# A nanobody against a bacterial thioesterase domain

The binder covers a surface formed by a β-strand, the loop that follows it and the helix near the C-terminus of a bacterial thioesterase domain-containing protein. Lysines and arginines mingle there with nonpolar side chains. Nothing here comes from experimental measurement: structures and binding effects alike are computational predictions.

Target sequence: MKRSPKTRFKKNDIDKQEYNDSIEAHHEYFVRIYYEDTDSAGIVYYANYLKFVERARTEMMRSLKLTHSELRKKYNIFFAVRNCSIDYLSPAKIDDGLLIRSWVKRILGASLLIDHKIFLEDKCLVNVSLRLAVMNINRKPVRLPDNLRKLFLDLNA

Starting nanobody (VHH): QVQLVESGGGSVQAGGSLRLSCAASGSGFEIVAMGWYRQAPGKQRELVAAIFDDGDTVYADFVKGRFTISRDNAKNTVYLQMNSLKPEDTAVYYCKATVEYRRDNFGNYAYWGQGTQVTVSS

Computed backbone of the complex, before any changes:
């Protein structure tokens, strides 16, 4: 499915050259598109973008030494996706090399807001925003541990 | 653009107190977190304390209850009350703000103050 690019206003009170709209991602993850990822029209089946961002998010956490087992063993927590918003701007197709850029956007009491942007070269194809609930083994919301709050705070250098 | 203005540094004898202030100014953004970092000569910059937009706080282990971070949301100002100061607390203290712009951004941006010297003499 194709969508028109969103209009983006460039004139505001923010200096474009000084602004951090060229934001450095907290993590980047590469994925190559194969036949298995596409539908009969030869474009990526829309639901597969969720799988790509899940891998990207997992590797971001791994780079921080926060594998799923580390979260459970050391902090007695896990993350669960509470909601996800996806904007499909342009399709990807077979053989495309996609770059998924990820950020920890906001730290709330018992949740994290995560953004993912999926690029083909310089073009953003998909925007993803999601909320992770911080859960204990009994499936109840718990606060993000202080050490993790400190760790995520420092991702914004 | 976000601008941070720090104040309240200076010299004090061991056991004394200082209160640092940092005011954030500008438009078009929301503060996600504000905090204080310090850097002594020859050492890396390290977190001292931070306060998040939900009011929650974190402290470095070396603080051990001696410092308290607080904020005045009406003034977009964060404070660091530093009690029971020790010579090892001597450093330049920097305010940091992590912000989210309301328009077209998917990331957070970090801004730093100019730093204020804190000197604790024995």
């Amino acid at each position: 499915m194709k969508r028109s690019p969103k209009t983006r206003f460039k004139k505001n009170d923010i200096d474009k050259q000084e602004y951090n709209d060229s934001i450095e991602a907290h993590h980047e993850y590469f994925v190559r598109i194969y036949y298995e990822d596409t539908d009969s029209a030869g474009i990526v089946y829309y639901a597969n973008y969720l799988k790509f961002v899940e891998r990207a998010r997992t590797e971001m956490m791994r780079s921080l030494k926060l594998t799923h087992s580390e979260l459970r063993k050391k902090y007695n927590i896990f993350f669960a996706v509470r909601n996800c918003s996806i904007d499909y701007l342009s399709p990807a197709k077979i053989d495309d090399g996609l770059l998924i850029r990820s950020w920890v956007k906001r730290i709330l009491g018992a949740s994290l807001l995560i953004d993912h942007k999926i690029f083909l070269e310089d073009k953003c194809l998909v925007n993803v925003s999601l909320r992770l609930a911080v859960m204990n083994i009994n499936r109840k919301p718990v606060r993000l541990p202080d050490n993790l709050r400190k760790l995520f705070l420092d991702l914004n250098a | 653009q976000v601008q941070l203005v720090e104040s309240g540094g200076g010299s004090v004898q061991a056991g004394g107190s200082l209160r640092l202030s940092c005011a954030a100014s500008g438009s078009g953004f929301e503060i996600v977190a504000m905090g204080w970092y310090r850097q002594a000569p020859g050492k890396q910059r390290e977190l001292v304390a931070a306060i998040f937009d939900d009011g929650d706080t974190v402290y470095a282990d070396f603080v051990k209850g001696r410092f308290t971070i607080s904020r005045d949301n009406a003034k977009n100002t964060v404070y660091l009350q530093m009690n029971s100061l020790k010579p090892e607390d001597t450093a330049v203290y920097y305010c940091k703000a992590t912000v989210e712009y309301r328009r077209d951004n998917f990331g957070n941006y970090a801004y730093w103050g100019q730093g204020t010297q804190v000197t604790v003499s024995s």

Residues are numbered sequentially along each chain, without an antibody numbering scheme. In each round a script makes replacements in the incumbent, the best nanobody so far, and the variant is compared with it.

## The loops at the rim

Round 1 makes the replacement R103S in CDR3, where the arginine has no steady contact with the target. Engineered into the incumbent, it is predicted to preserve binding. Serine finds no lasting partner either, which suggests that this side chain contributes little. The starting design stays.

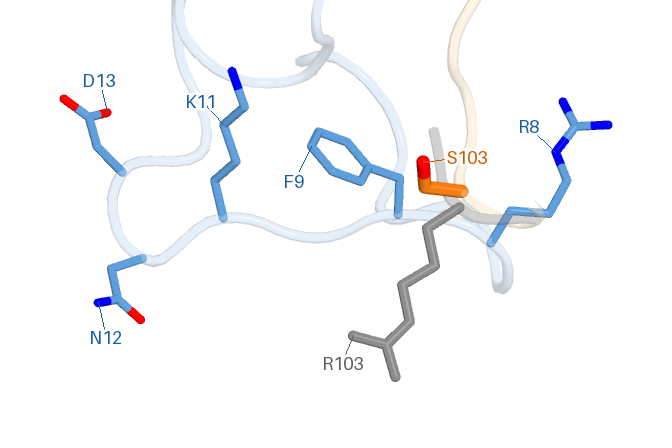
R103S near target R8, F9, K11, N12 and D13, with the old side chain gray, the new one orange and target residues blue. In every panel, a dashed line is a polar contact in that particular model; the text follows the consensus of the predictions, so the two can differ.

Round 2 tries D56Q in CDR2. The aspartate lies against target R143 and R149 and forms salt bridges with both. Predicted engagement of the target wanes sharply, and the variant has no reliable pose. Glutamine can form hydrogen bonds but carries no charge, so the likely cause is the loss of an anion between the arginines. D56 is kept.

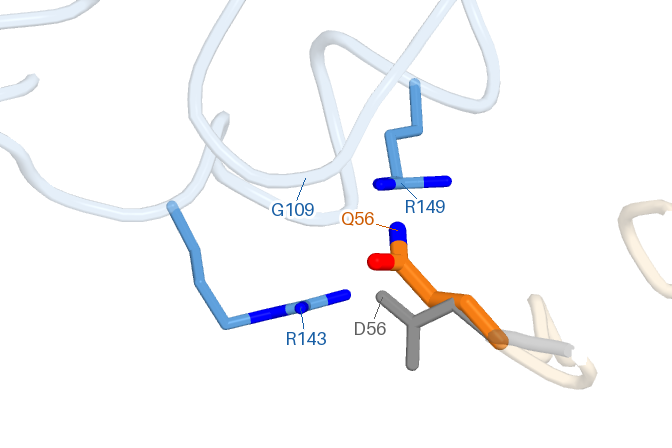
D56Q near target G109, R143 and R149, with the designs superimposed.

Round 3 pairs Y59W with Y109R. In CDR2, Y59 hydrogen-bonds to target K150 through its own backbone. In CDR3, Y109 rests on target N20, D21 and I23 and hydrogen-bonds to the backbone of the first two. The pair is predicted to roughly match the incumbent. W59 keeps the backbone bond, while R109 still touches target D21 and I23 and trades its hydrogen bonds for a salt bridge to D21. Gains and losses may cancel, and neither replacement is adopted.

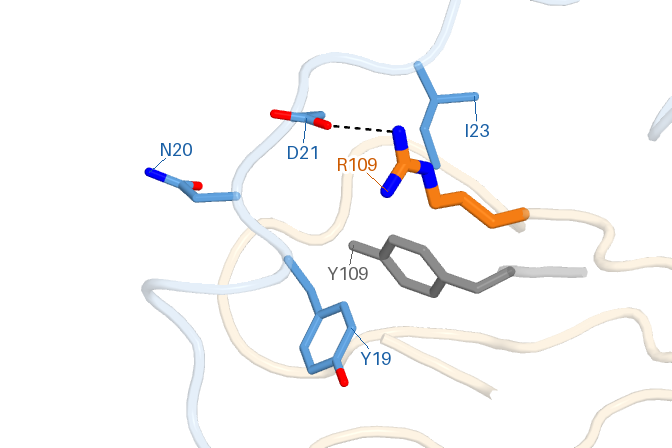
Y109R near target Y19, N20, D21 and I23.

## The face of the C-terminal helix

Round 4 introduces T98I in CDR3, where threonine sits against target N156. The predicted binding outlook is strongly positive. The pose shifts, isoleucine reaches target L153 as well as N156, and binder A50 also settles onto L153. Exchanging a hydroxyl for more hydrocarbon probably helps bury that leucine. The variant becomes the incumbent.

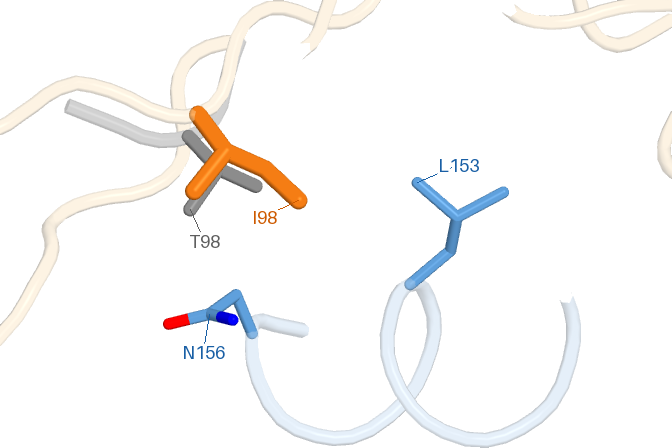
T98I near target L153 and N156.

Round 5 tries F52M in CDR2, whose ring lies on target R149 and L153. Think of it as a large downgrade to predicted binding. Methionine keeps only L153, and in the shifted pose binder L47 and A50 leave that leucine while binder D54 loses its salt bridge to target R149. A broad, rigid ring seems to brace its neighbors in a way that a flexible chain cannot. F52 remains.

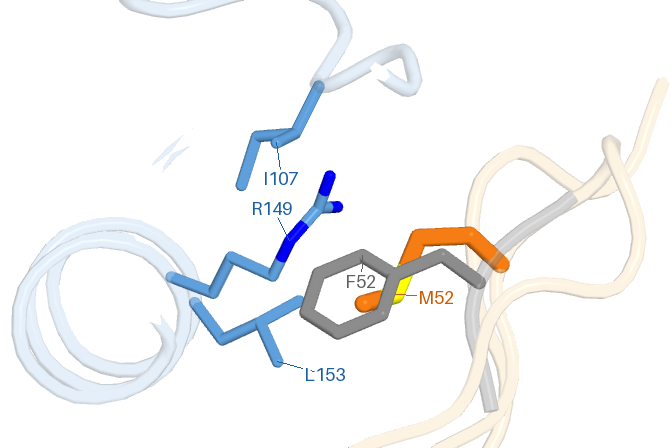
F52M near target I107, R149 and L153.

## CDR3 between strand and helix

Round 6 combines E100W and N105H. E100 lies along target K105 and forms salt bridges with K105 and R106, while binder N105 only grazes target K105 and D115. Built into the incumbent, the pair is expected to leave binding about where it was. Tryptophan rests on target K105, histidine stays marginal, and binder I98 gains contact with target F152. Nonpolar contact may make up for the lost salt bridges, though the paired replacements leave this uncertain. The incumbent stands.

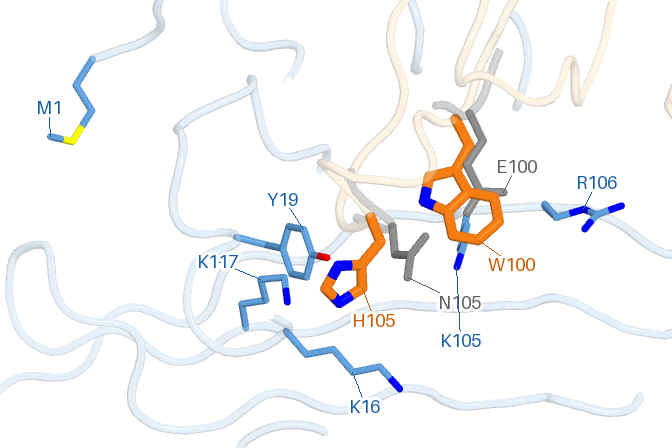
N105H and E100W near target K16, Y19, K105, R106 and K117.

Round 7 joins Y101V with F106Y. Y101 has no persistent target contact, and F106 leans on target K117. Modelled engagement intensifies. In a shifted pose, V101 meets target Y19, while Y106 keeps K117, adds target W103 and hydrogen-bonds to it through the binder backbone. CDR1 also picks up target K11 and N12. A closer fit of CDR3 is a plausible explanation, but the credit cannot be divided between the replacements. Both are carried forward.

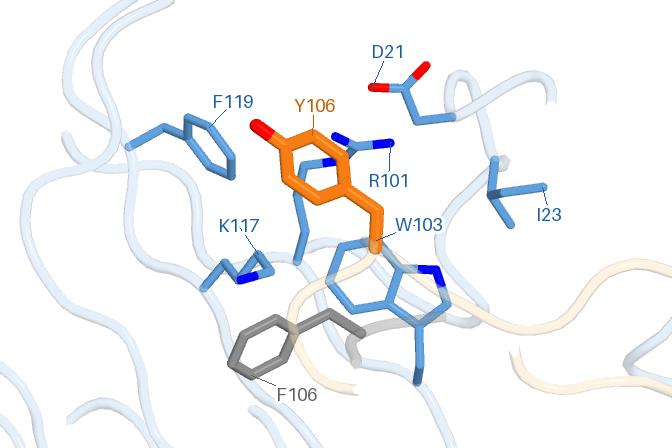
F106Y near target I23, W103, K117 and F119, with the designs superimposed.

Round 8 makes I98P, at the isoleucine that touches target L153 and N156. The variant is predicted to fall far short of the incumbent, and no dependable pose emerges. Proline has less nonpolar reach, lacks a backbone NH and restricts the chain, any of which could unsettle the base of CDR3. I98 is retained.

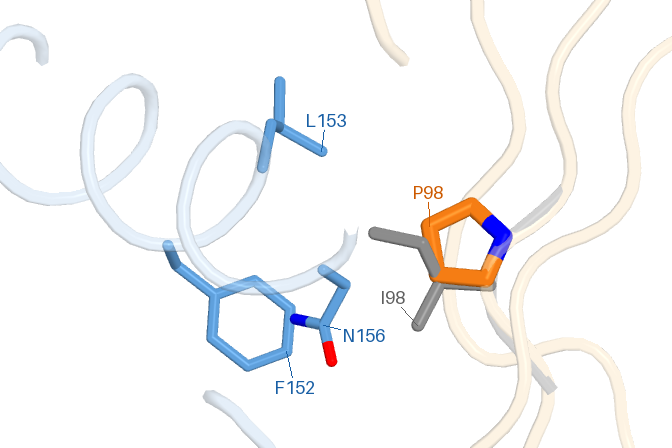
I98P near target F152, L153 and N156, with the designs superimposed.

## CDR2 and the target's arginines

Round 9 tests D53E. The aspartate forms salt bridges with target R8 and R106, lies against R8 and F9, and hydrogen-bonds to the F9 backbone. The predicted binding outlook is neutral. Glutamate keeps the R106 bridge and touches target L108, while the contacts with R8 and F9 vanish, as do those of CDR1 with target K11 and N12. The target's N-terminal segment thus appears dispensable. The incumbent is unchanged.

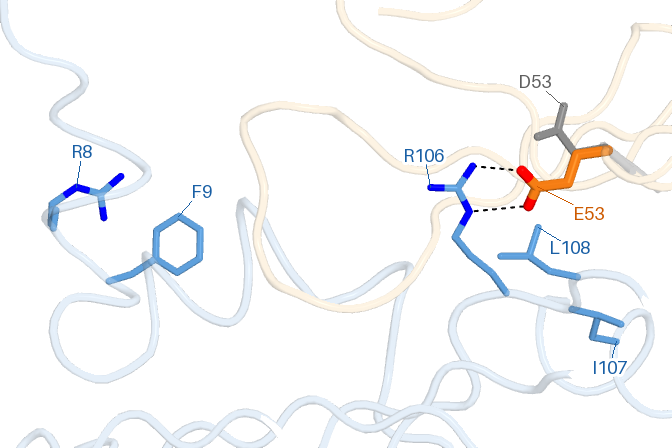
D53E near target R8, F9, R106, I107 and L108.

Round 10 reverses a charge with D54K. The aspartate touches target L108, hydrogen-bonds to the backbone of G109 and pairs with R149. Consider this a downgrade to expected binding. The pose moves, lysine retains only L108, and CDR1 lets go of target K11 and N12. A cation can neither accept the hydrogen bond nor pair with arginine, which probably explains the decline. D54 stays.

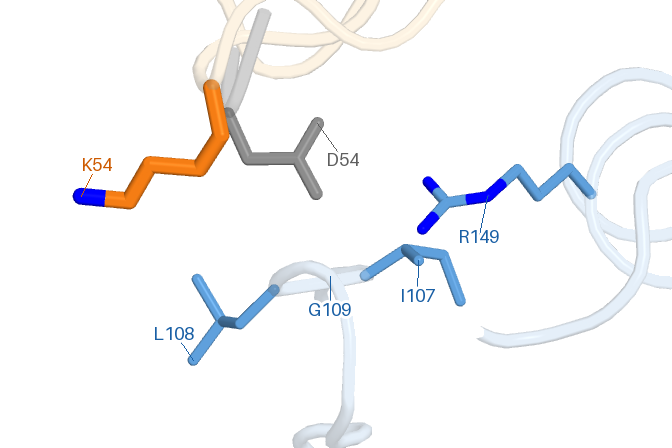
D54K near target I107, L108, G109 and R149.

Round 11 couples F52E with E100Q. F52 now covers target I107, R149, F152 and L153, and E100 still bridges to target K105 and R106. Placed in the incumbent, these replacements are predicted to loosen binding greatly, leaving no trustworthy pose. A charge on the nonpolar patch is the likelier culprit, given rounds 5 and 6, but neither change is tested alone. Both are discarded.

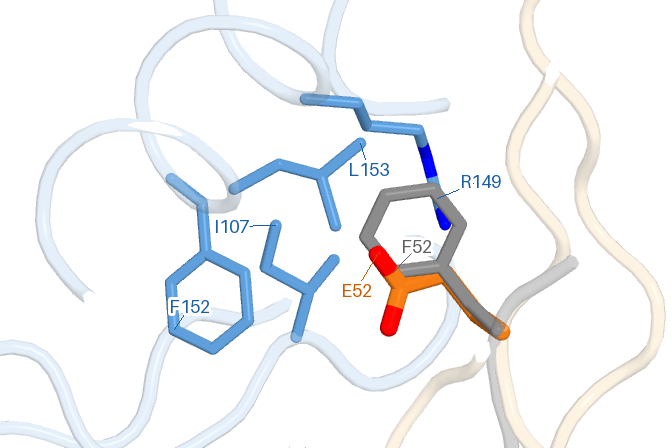
F52E near target I107, R149, F152 and L153, with the designs superimposed.

## The strand edge and the helix

Round 12 makes E100I alone, at the glutamate that lies along target K105 and pairs with K105 and R106. Computed engagement intensifies. Isoleucine lies against both residues, whose long hydrocarbon stems can serve as a nonpolar surface. As the pose shifts, binder Y37, G107 and N108 gain hydrogen bonds to target D154, D115 and H26, respectively, while CDR1 leaves target K11 and N12. Exposed salt bridges often yield little net energy, and a compact hydrophobe may seat the loop better. This variant takes over as incumbent.

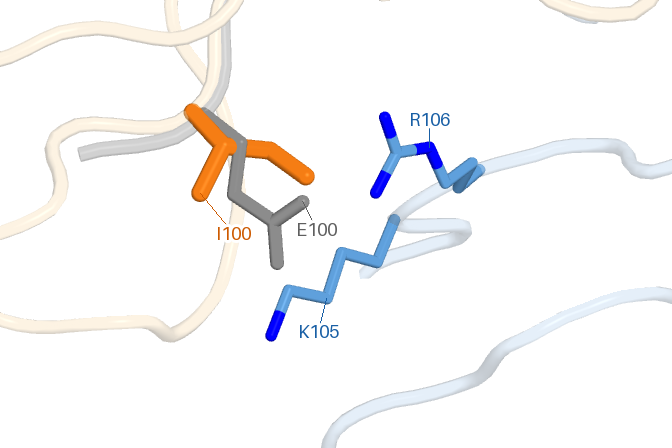
E100I near target K105 and R106, with the designs superimposed.

Round 13 tries Y109D, at a tyrosine that now touches only target I23. The variant is predicted to run level with the incumbent. Aspartate merely brushes target N156, and the backbone of binder N108 gains a hydrogen bond to that residue. Together with round 3, this suggests a peripheral position tolerant of either charge. Y109 is left in place.

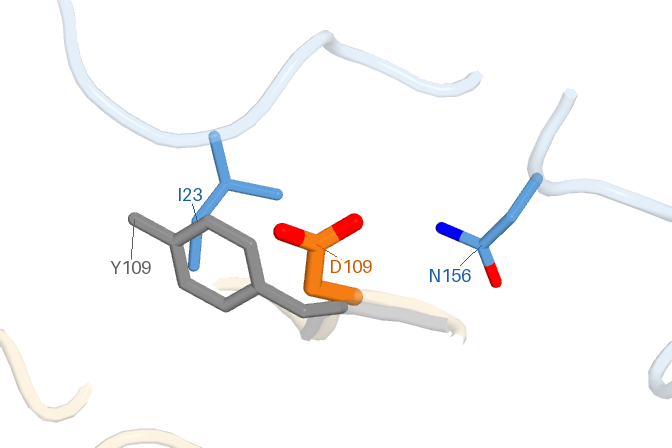
Y109D near target I23 and N156.

Round 14 introduces A50L in CDR2, where the alanine methyl meets target L153. The predicted outlook for binding is strongly negative, and the model cannot place the variant with confidence. Binder L47 and F52 already surround that leucine, so a larger side chain probably has no room. A50 is kept.

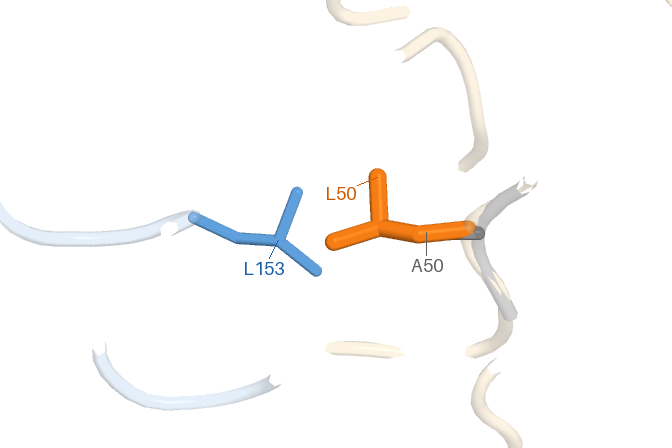
A50L near target L153, with the designs superimposed.

Round 15 makes Y59G, at the residue whose backbone bonds to target K150. Think of it as neutral for predicted binding. Glycine keeps the bond, as tryptophan does in round 3, so the main chain appears to do the work here. The incumbent holds.

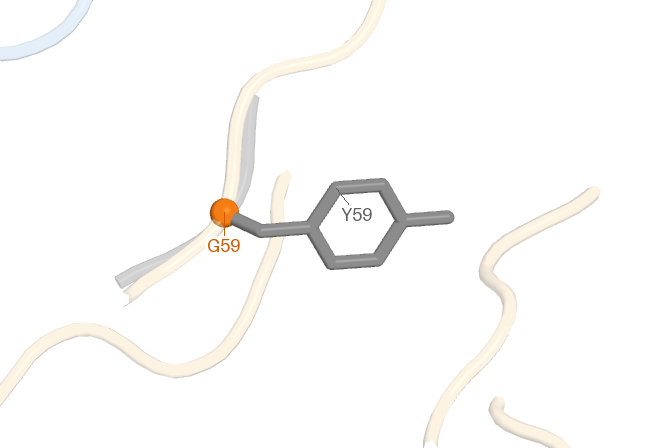
Y59G, with no target residue close enough to be drawn.

Round 16 combines D56W and N108M. D56 pairs with target R143 and R149, close to the like-charged D146. In CDR3, N108 hydrogen-bonds to target H26 and N156 and to the backbone of V104 and K105. Introduced together, the replacements are predicted to weaken binding severely, and no credible pose results. Neither new side chain can reproduce the old polar network. Round 2 suggests that losing D56 could suffice, so the cost of N108M is unknown. Neither is adopted.

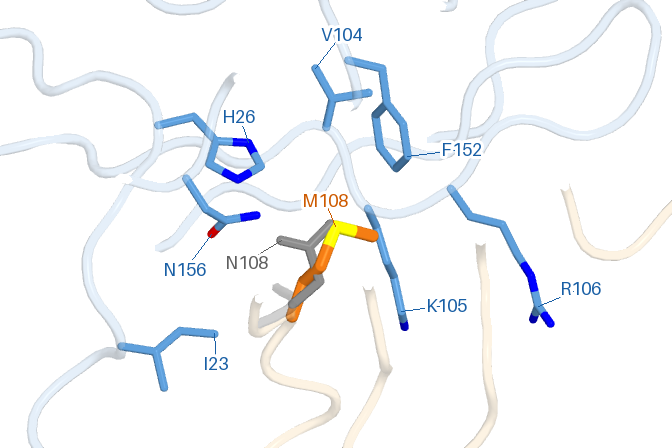
N108M near target H26, V104, K105 and N156, with the designs superimposed.

Round 17 pairs F52D with I98G. F52 lies on target R149, F152 and L153, and I98 on F152. Predicted engagement falls steeply. Aspartate scarcely reaches target R149 and L153, and glycine only skims N156. The pose shifts, drawing binder A33 and Y37 toward the target's C-terminus and pulling binder V32 and L47 off their partners. Stripping the nonpolar cover from the helix is the likely cause, and the incumbent is retained.

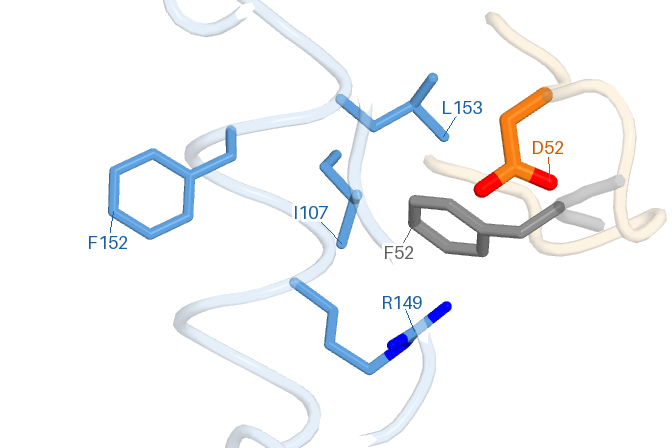
F52D near target I107, R149, F152 and L153.

## The assembled interface

The best design is the incumbent from round 12, carrying T98I, E100I, Y101V and F106Y. It is predicted to bind far better than the starting nanobody, and its interface is modelled with confidence.

Final sequence: QVQLVESGGGSVQAGGSLRLSCAASGSGFEIVAMGWYRQAPGKQRELVAAIFDDGDTVYADFVKGRFTISRDNAKNTVYLQMNSLKPEDTAVYYCKAIVIVRRDNYGNYAYWGQGTQVTVSS

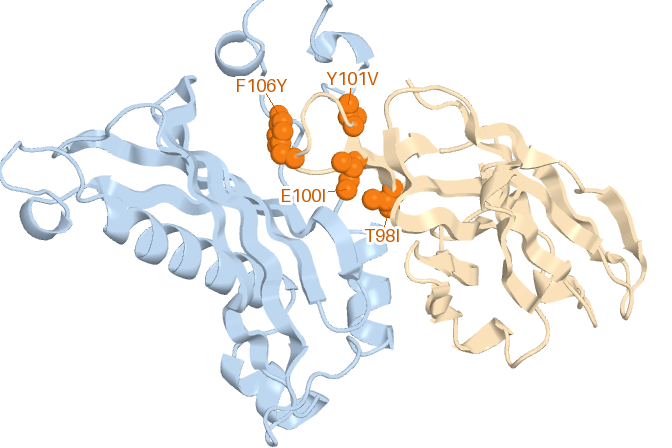
The whole final complex, with the target pale blue, the binder pale orange and side chains that differ from the start as orange spheres.

## What the target wants

The predictions favor a fitted nonpolar cover over target F152 and L153: an aromatic ring at binder position 52, isoleucine at 98 and a small residue at 50, with L47 alongside. Next to it, they favor acids at binder 54 and 56, facing target R149 and R143.

Along the strand, they prefer isoleucine to glutamate at binder 100, against the stems of target K105 and R106, while binder E30 and D53 supply the countercharge to R106. Binder Y106, on target W103 and K117, is favored only as a pair with V101, and the hydrogen bonds of binder N108 look worth preserving, though they are not tested alone. Binder positions 59, 103 and 109 appear permissive, and 53 accepts either acid.

The predictions weigh against bulk at binder 50, loss of the ring at 52, a cation at 54, loss of the charge at 56, and proline or probably glycine at 98.